The starting design was an 89-residue minibinder that laid its first helix across a largely helical target, a colicin D immunity protein domain-containing protein from Companilactobacillus.

Target sequence: MIINEVLNSEEINFLEEHISNVNYNRELTSDEFEDFYSKVEDLYTLQGFDESYDLNDIGKAAEPIIDKLAKY

Starting binder sequence: NELIERADMKINMARHRVLRDALIEKLKQITKAKRAELAAQGVEGAEKAPVPPTPEEIQVLINIIIEVEREFEQIREEVRALILEALSQ

Predicted structure:
Amino acid sequence: MIINEVLNSEEINFLEEHISNVNYNRELTSDEFEDFYSKVEDLYTLQGFDESYDLNDIGKAAEPIIDKLAKY
Amino acid sequence: NELIERADMKINMARHRVLRDALIEKLKQITKAKRAELAAQGVEGAEKAPVPPTPEEIQVLINIIIEVEREFEQIREEVRALILEALSQ
């Protein structure tokens, strides 16, 4: 997978604000993709919910990204 | 071999998502119920009260993890068997 071919520019800009050490323009190995997916999942879980366990702005942005990555 | 690796990756990704959704939904239910009880008792600030899970509630969360892990290990075995059968054709 090349992430820039799957996600749009708004989604990539969002991820760049929250995750580091990701190459969006190079073919990922299966291990690299699983690591990247886990980073997006961790962002969603750790920062995507408020004190009532409702989605916040980070969670609303991350959820559709996870949905796209899960289909790969 | 590559087919098995890809299937394992997809199963791990699905398991992650199912676990998080199930646990977050259960925590949301627990938190809402405990806050409603505090509000019924007239506790000020009940709507945002910190309400950590009790040992009994933690056991419910653990049981969810155990059941999801069991289900996904069963799926992994079935998918592996299907791949090996297809490769033997």

Near the start of that helix, binder R6 and K10 hydrogen-bonded to the target's C-terminal backbone, while M9, N12 and M13 met the patch formed by target F33, E34 and Y37. In the middle, binder R17 and R20 formed salt bridges with target D67 and E41. Farther along, binder I24, L27, K28 and T31 gathered around Y53 in a target loop, with R35 reaching the neighboring S52.

Nothing here was measured: the structures and the effects on binding are all computational predictions. Each step made one replacement in the binder and was compared with the reference, meaning the best design up to that point.

The first step was K10E. The lysine had hydrogen-bonded to the backbone of target A70 and Y72 and rested against Y72. What K10E did, basically, was reduce predicted binding. The glutamate found no lasting partner, probably because a carboxylate cannot donate hydrogen bonds to backbone oxygens as lysine can.

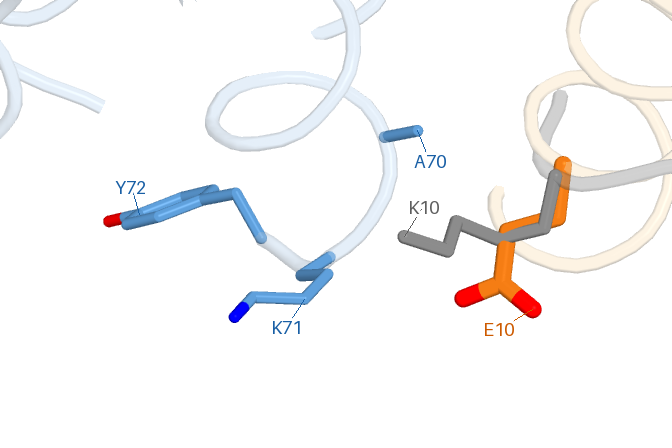
K10E is shown beside target A70, K71 and Y72, with the old side chain in gray, the new one in orange and the target's residues in blue. In every panel, a dashed line is a polar contact in that particular model; the discussion ignores those that don't recur across predictions.

R35L replaced the arginine that hydrogen-bonded to target S52. It seemed that this replacement, placed in the reference, was unfavorable to predicted binding. The leucine made no persistent contact with the target. It is shorter and has no polar tip, so it presumably had little to offer this edge of the loop.

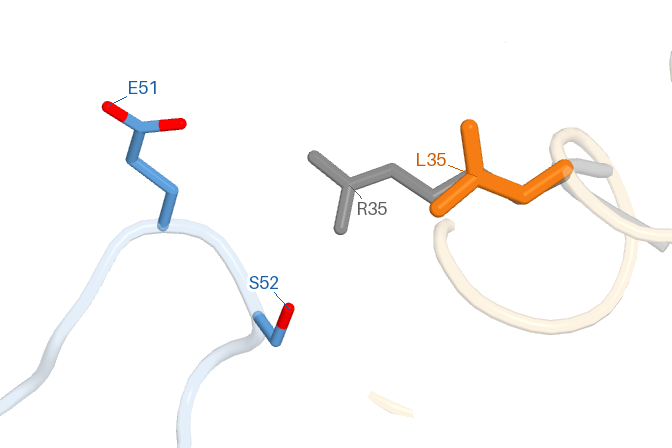
R35L is shown with target E51 and S52.

I24Y changed an isoleucine that lay against target F49 and Y53. For binding to the target, it was predicted to be beneficial, and Y24 was carried forward in the new reference. The tyrosine kept both aromatic neighbors and added a hydrogen bond to the backbone of target T45. Elsewhere, binder H16 gained a hydrogen bond to target E41, while binder T31 lost touch with Y53. Tyrosine likely suited the site because its ring could stay among the aromatics while its hydroxyl reached a polar partner.

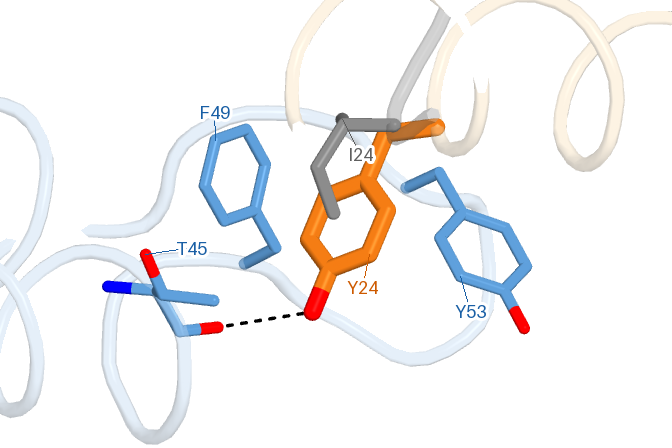
I24Y is shown among target T45, F49 and Y53.

K28Q altered a lysine that leaned on target Y53 and formed a salt bridge with D54. The computed outcome was a less stable complex. The glutamine still touched Y53 and hydrogen-bonded to both its backbone and D54. Those neutral bonds apparently did not make up for the lost charge pair.

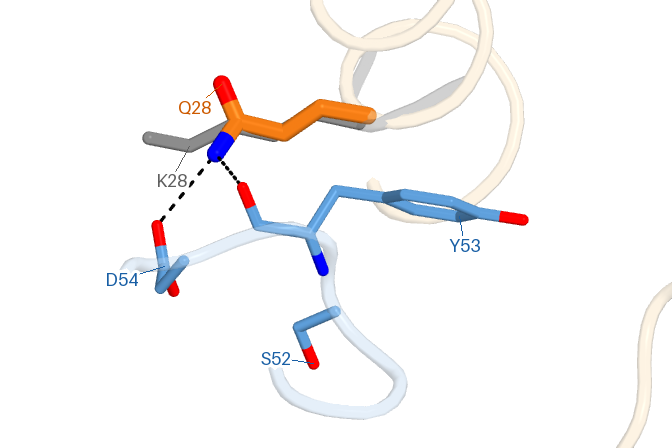
K28Q is shown next to target S52, Y53 and D54.

L27T replaced a leucine whose only target partner was Y53. What it did was sharply reduce predicted binding. The threonine still met Y53, but the contacts shifted along the helix. Binder E5 and M9 picked up target S30 and binder N12 bonded to E34, while the hydrogen bonds from binder H16 to E41, and from R20 and Y24 to T45, disappeared. A smaller, more polar side chain may have let the helix settle differently, at the expense of the central interface.

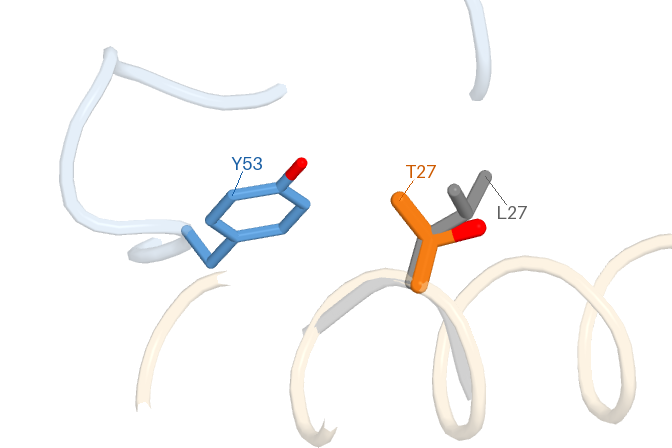
L27T is shown with target Y53, the old binder laid onto the new pose.

H16R came at a position where the histidine, in the reference, hydrogen-bonded to target E41 and T45 and sat against E41. It appeared favorable to binding in the model, so the reference now carried I24Y/H16R. The arginine stayed against E41, hydrogen-bonded to S38 and formed a salt bridge with D42, and binder Y24 came to rest on T45 as well. A long side chain with a broad, positive tip plausibly fitted this acidic stretch better than histidine had.

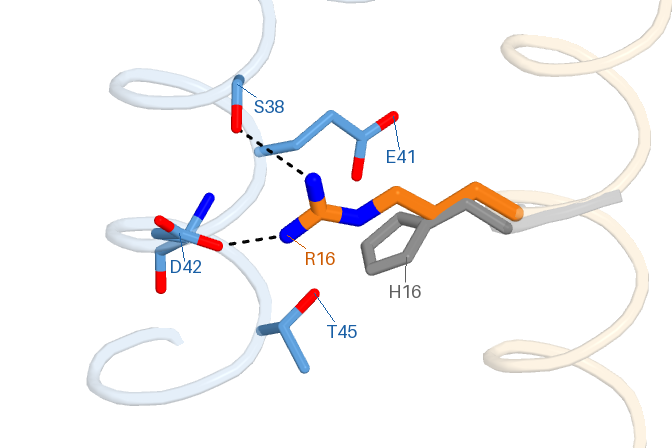
H16R is shown with target S38, E41, D42 and T45.

R17L exchanged the arginine that paired with target D67. For binding, this was predicted to be severely detrimental. The variant could not be placed reliably on the target, so there were no new contacts to interpret. The likeliest reading was that the salt bridge helped anchor the helix, something leucine could not do.

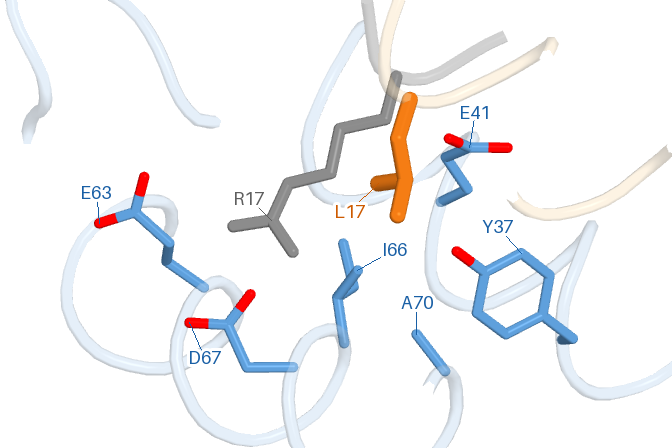
R17L is shown near target Y37, E41, E63, I66, D67 and A70.

L27W returned to the leucine beside target Y53. The predicted outcome was a strongly destabilized complex, and the binder's position was left uncertain. An aromatic ring next to a tyrosine can be attractive, but tryptophan may have been too bulky for the space that leucine occupied.

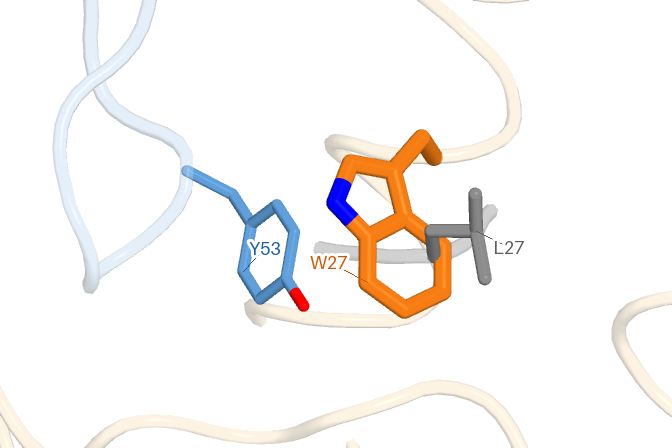
L27W is shown beside target Y53.

K28L again replaced the lysine that touched target Y53 and paired with D54. Its effect was to cut predicted binding steeply, and no dependable binding arrangement emerged. Glutamine had at least hydrogen-bonded to D54, whereas leucine could offer it neither charge nor a hydrogen bond, which may be why the loss was larger.

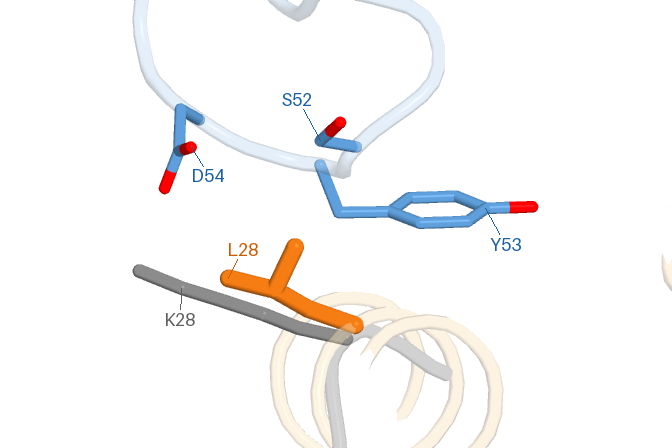
K28L is shown with target S52, Y53 and D54, the variant laid onto the earlier design's pose.

R16M changed the arginine that engaged target S38, E41 and D42. Placed in the reference, it looked highly unfavorable to predicted binding. The methionine kept only the contact with E41. It could mimic the flexible stalk of arginine, but that seemed a poor substitute without the interactions at S38 and D42.

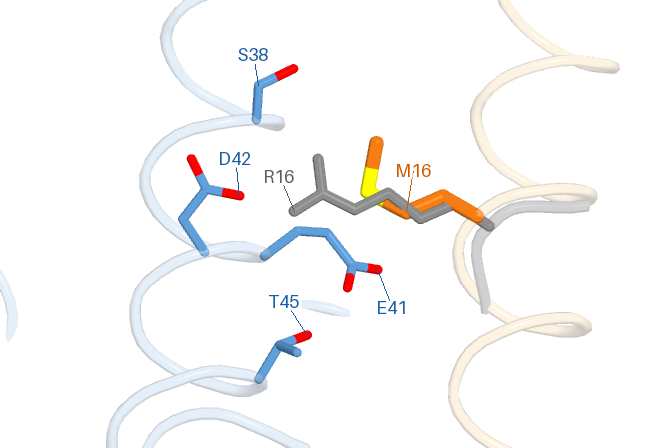
R16M is shown with target S38, E41, D42 and T45.

R20L replaced an arginine that formed a salt bridge with target E41, lay along Y44 and T45, and hydrogen-bonded to T45. For binding to the target, it was computed to be very detrimental. The leucine touched only T45, and binder Y24 no longer rested on that residue. Binder M13 gained a contact with target A70 and binder R17 a salt bridge with E63, but these did not compensate. The arginine had probably mattered both for its long stalk and for its charged tip.

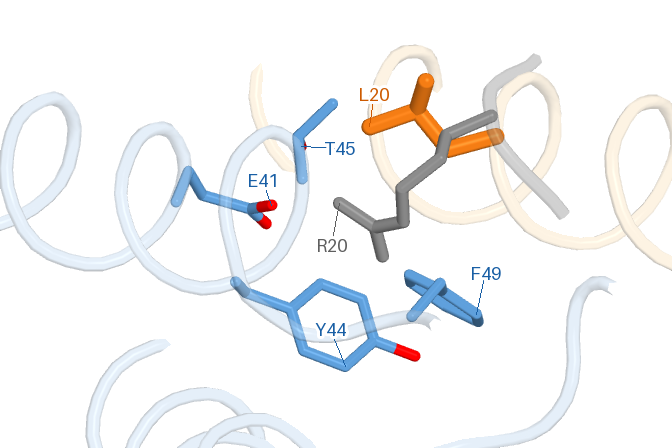
R20L is shown with target E41, Y44, T45 and F49.

R17F revisited the partner of target D67. The modelled outcome was a greatly destabilized complex, with no trustworthy placement of the binder. An aromatic side chain had now fared as poorly as an aliphatic one, which suggested that hydrophobic bulk could not stand in for the charge pair.

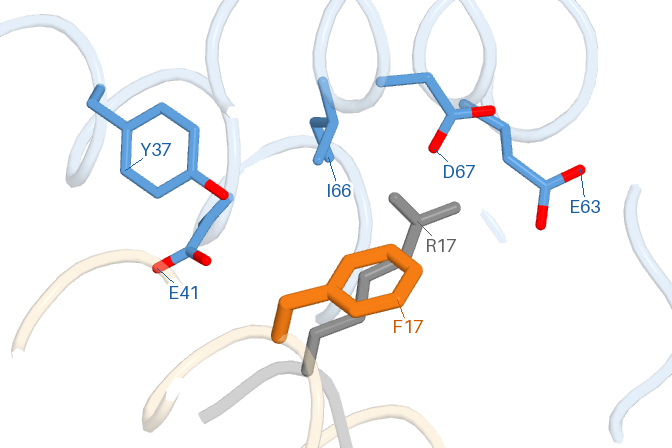
R17F is shown near target Y37, E41, E63, I66 and D67.

R16K put lysine in place of the arginine spanning target S38, E41 and D42. What this did was lower predicted binding, though less drastically than methionine had. The lysine preserved the salt bridge with D42 but lost S38 and E41. Charge alone was apparently not enough, and arginine's flat, branched tip may have been what let it engage several neighbors together.

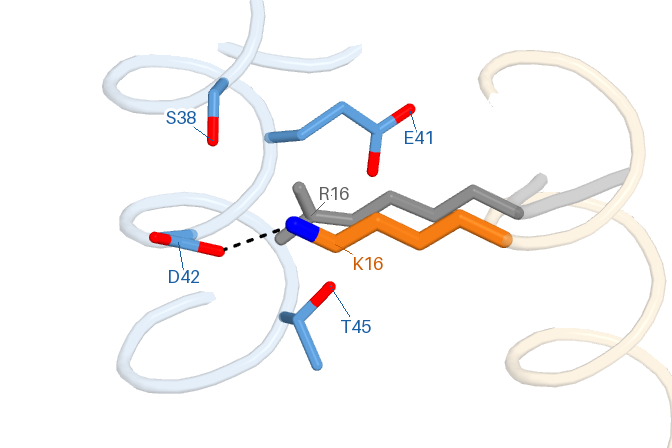
R16K is shown with target S38, E41, D42 and T45.

R16F replaced that same arginine, with its ties to target S38, E41 and D42. It seemed roughly inconsequential for predicted binding, and the reference kept R16. The phenylalanine lay against E41 and T45, while binder M9 and M13 lost contact with target F33. A broad ring may have recovered through surface contact what it gave up in polar bonds, so charge was not essential here. The contacts did not fully explain why it fared so much better than methionine.

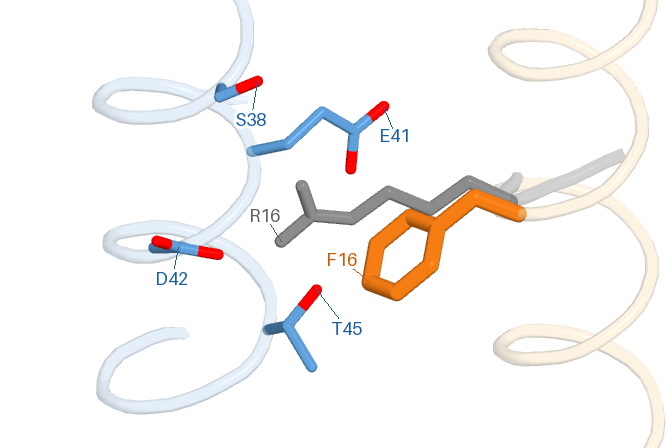
R16F is shown with target S38, E41, D42 and T45.

L27Q was another replacement of the leucine against target Y53. For binding, it was predicted to be heavily detrimental, and the calculation settled on no credible complex. Glutamine is close to leucine in size, but its polar amide was probably a poor match for the tyrosine ring.

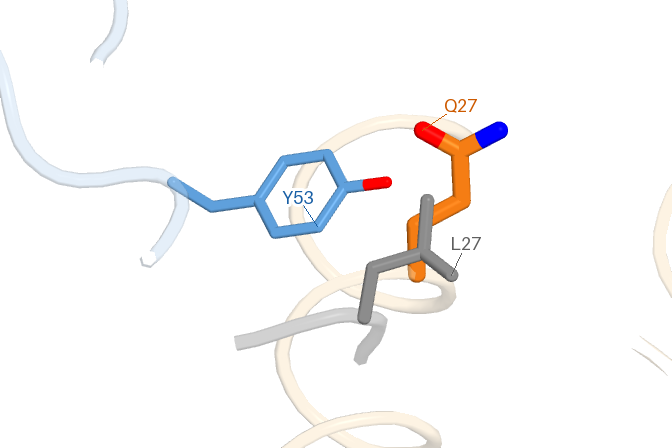
L27Q is shown beside target Y53.

L27V shortened that leucine next to target Y53 while keeping it hydrophobic. The computed outcome was a much less stable complex. The valine still touched Y53, and the only contact lost was the hydrogen bond from binder R20 to target T45, which hardly explained so large a drop. Valine, like threonine, is short and branches close to the backbone, so both may have lacked leucine's reach and its ease in a helix.

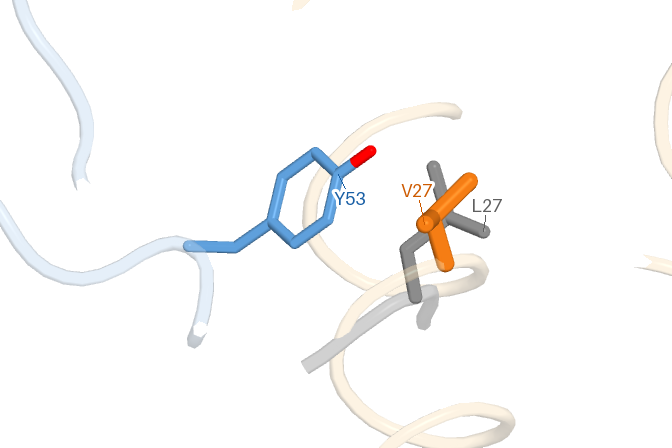
L27V is shown beside target Y53.

The best design overall was therefore I24Y/H16R. It was predicted to bind far better than the starting design, and its interface was modelled with confidence.

Final binder sequence: NELIERADMKINMARRRVLRDALYEKLKQITKAKRAELAAQGVEGAEKAPVPPTPEEIQVLINIIIEVEREFEQIREEVRALILEALSQ

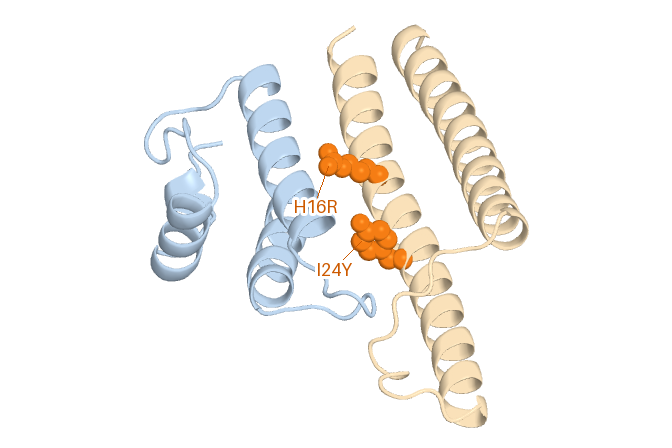
The whole final complex is shown with the target in pale blue, the binder in pale orange and the side chains that differ from the start as orange spheres.

For this target, the predictions favored a helix that presents long, positive side chains to the acidic surface: binder R16 toward target D42, R17 toward D67, R20 toward E41 and K28 toward D54. Hydrophobic replacements at 17, 20 and 28 were very costly. Position 16 also accepted phenylalanine, but did worse with lysine and much worse with methionine.

At the target's aromatic loop, the predictions favored tyrosine at binder position 24, touching F49 and Y53 and bonding to the T45 backbone. They also favored leucine at 27, where smaller, larger and polar alternatives all fared badly. Toward the ends of the helix they preferred the hydrogen-bond donors K10 and R35 to glutamate and leucine, respectively. Binder R6, M9 and M13 completed the modelled interface at target Y72, F33, E34 and Y37, but were never varied, so their preferences remained untested.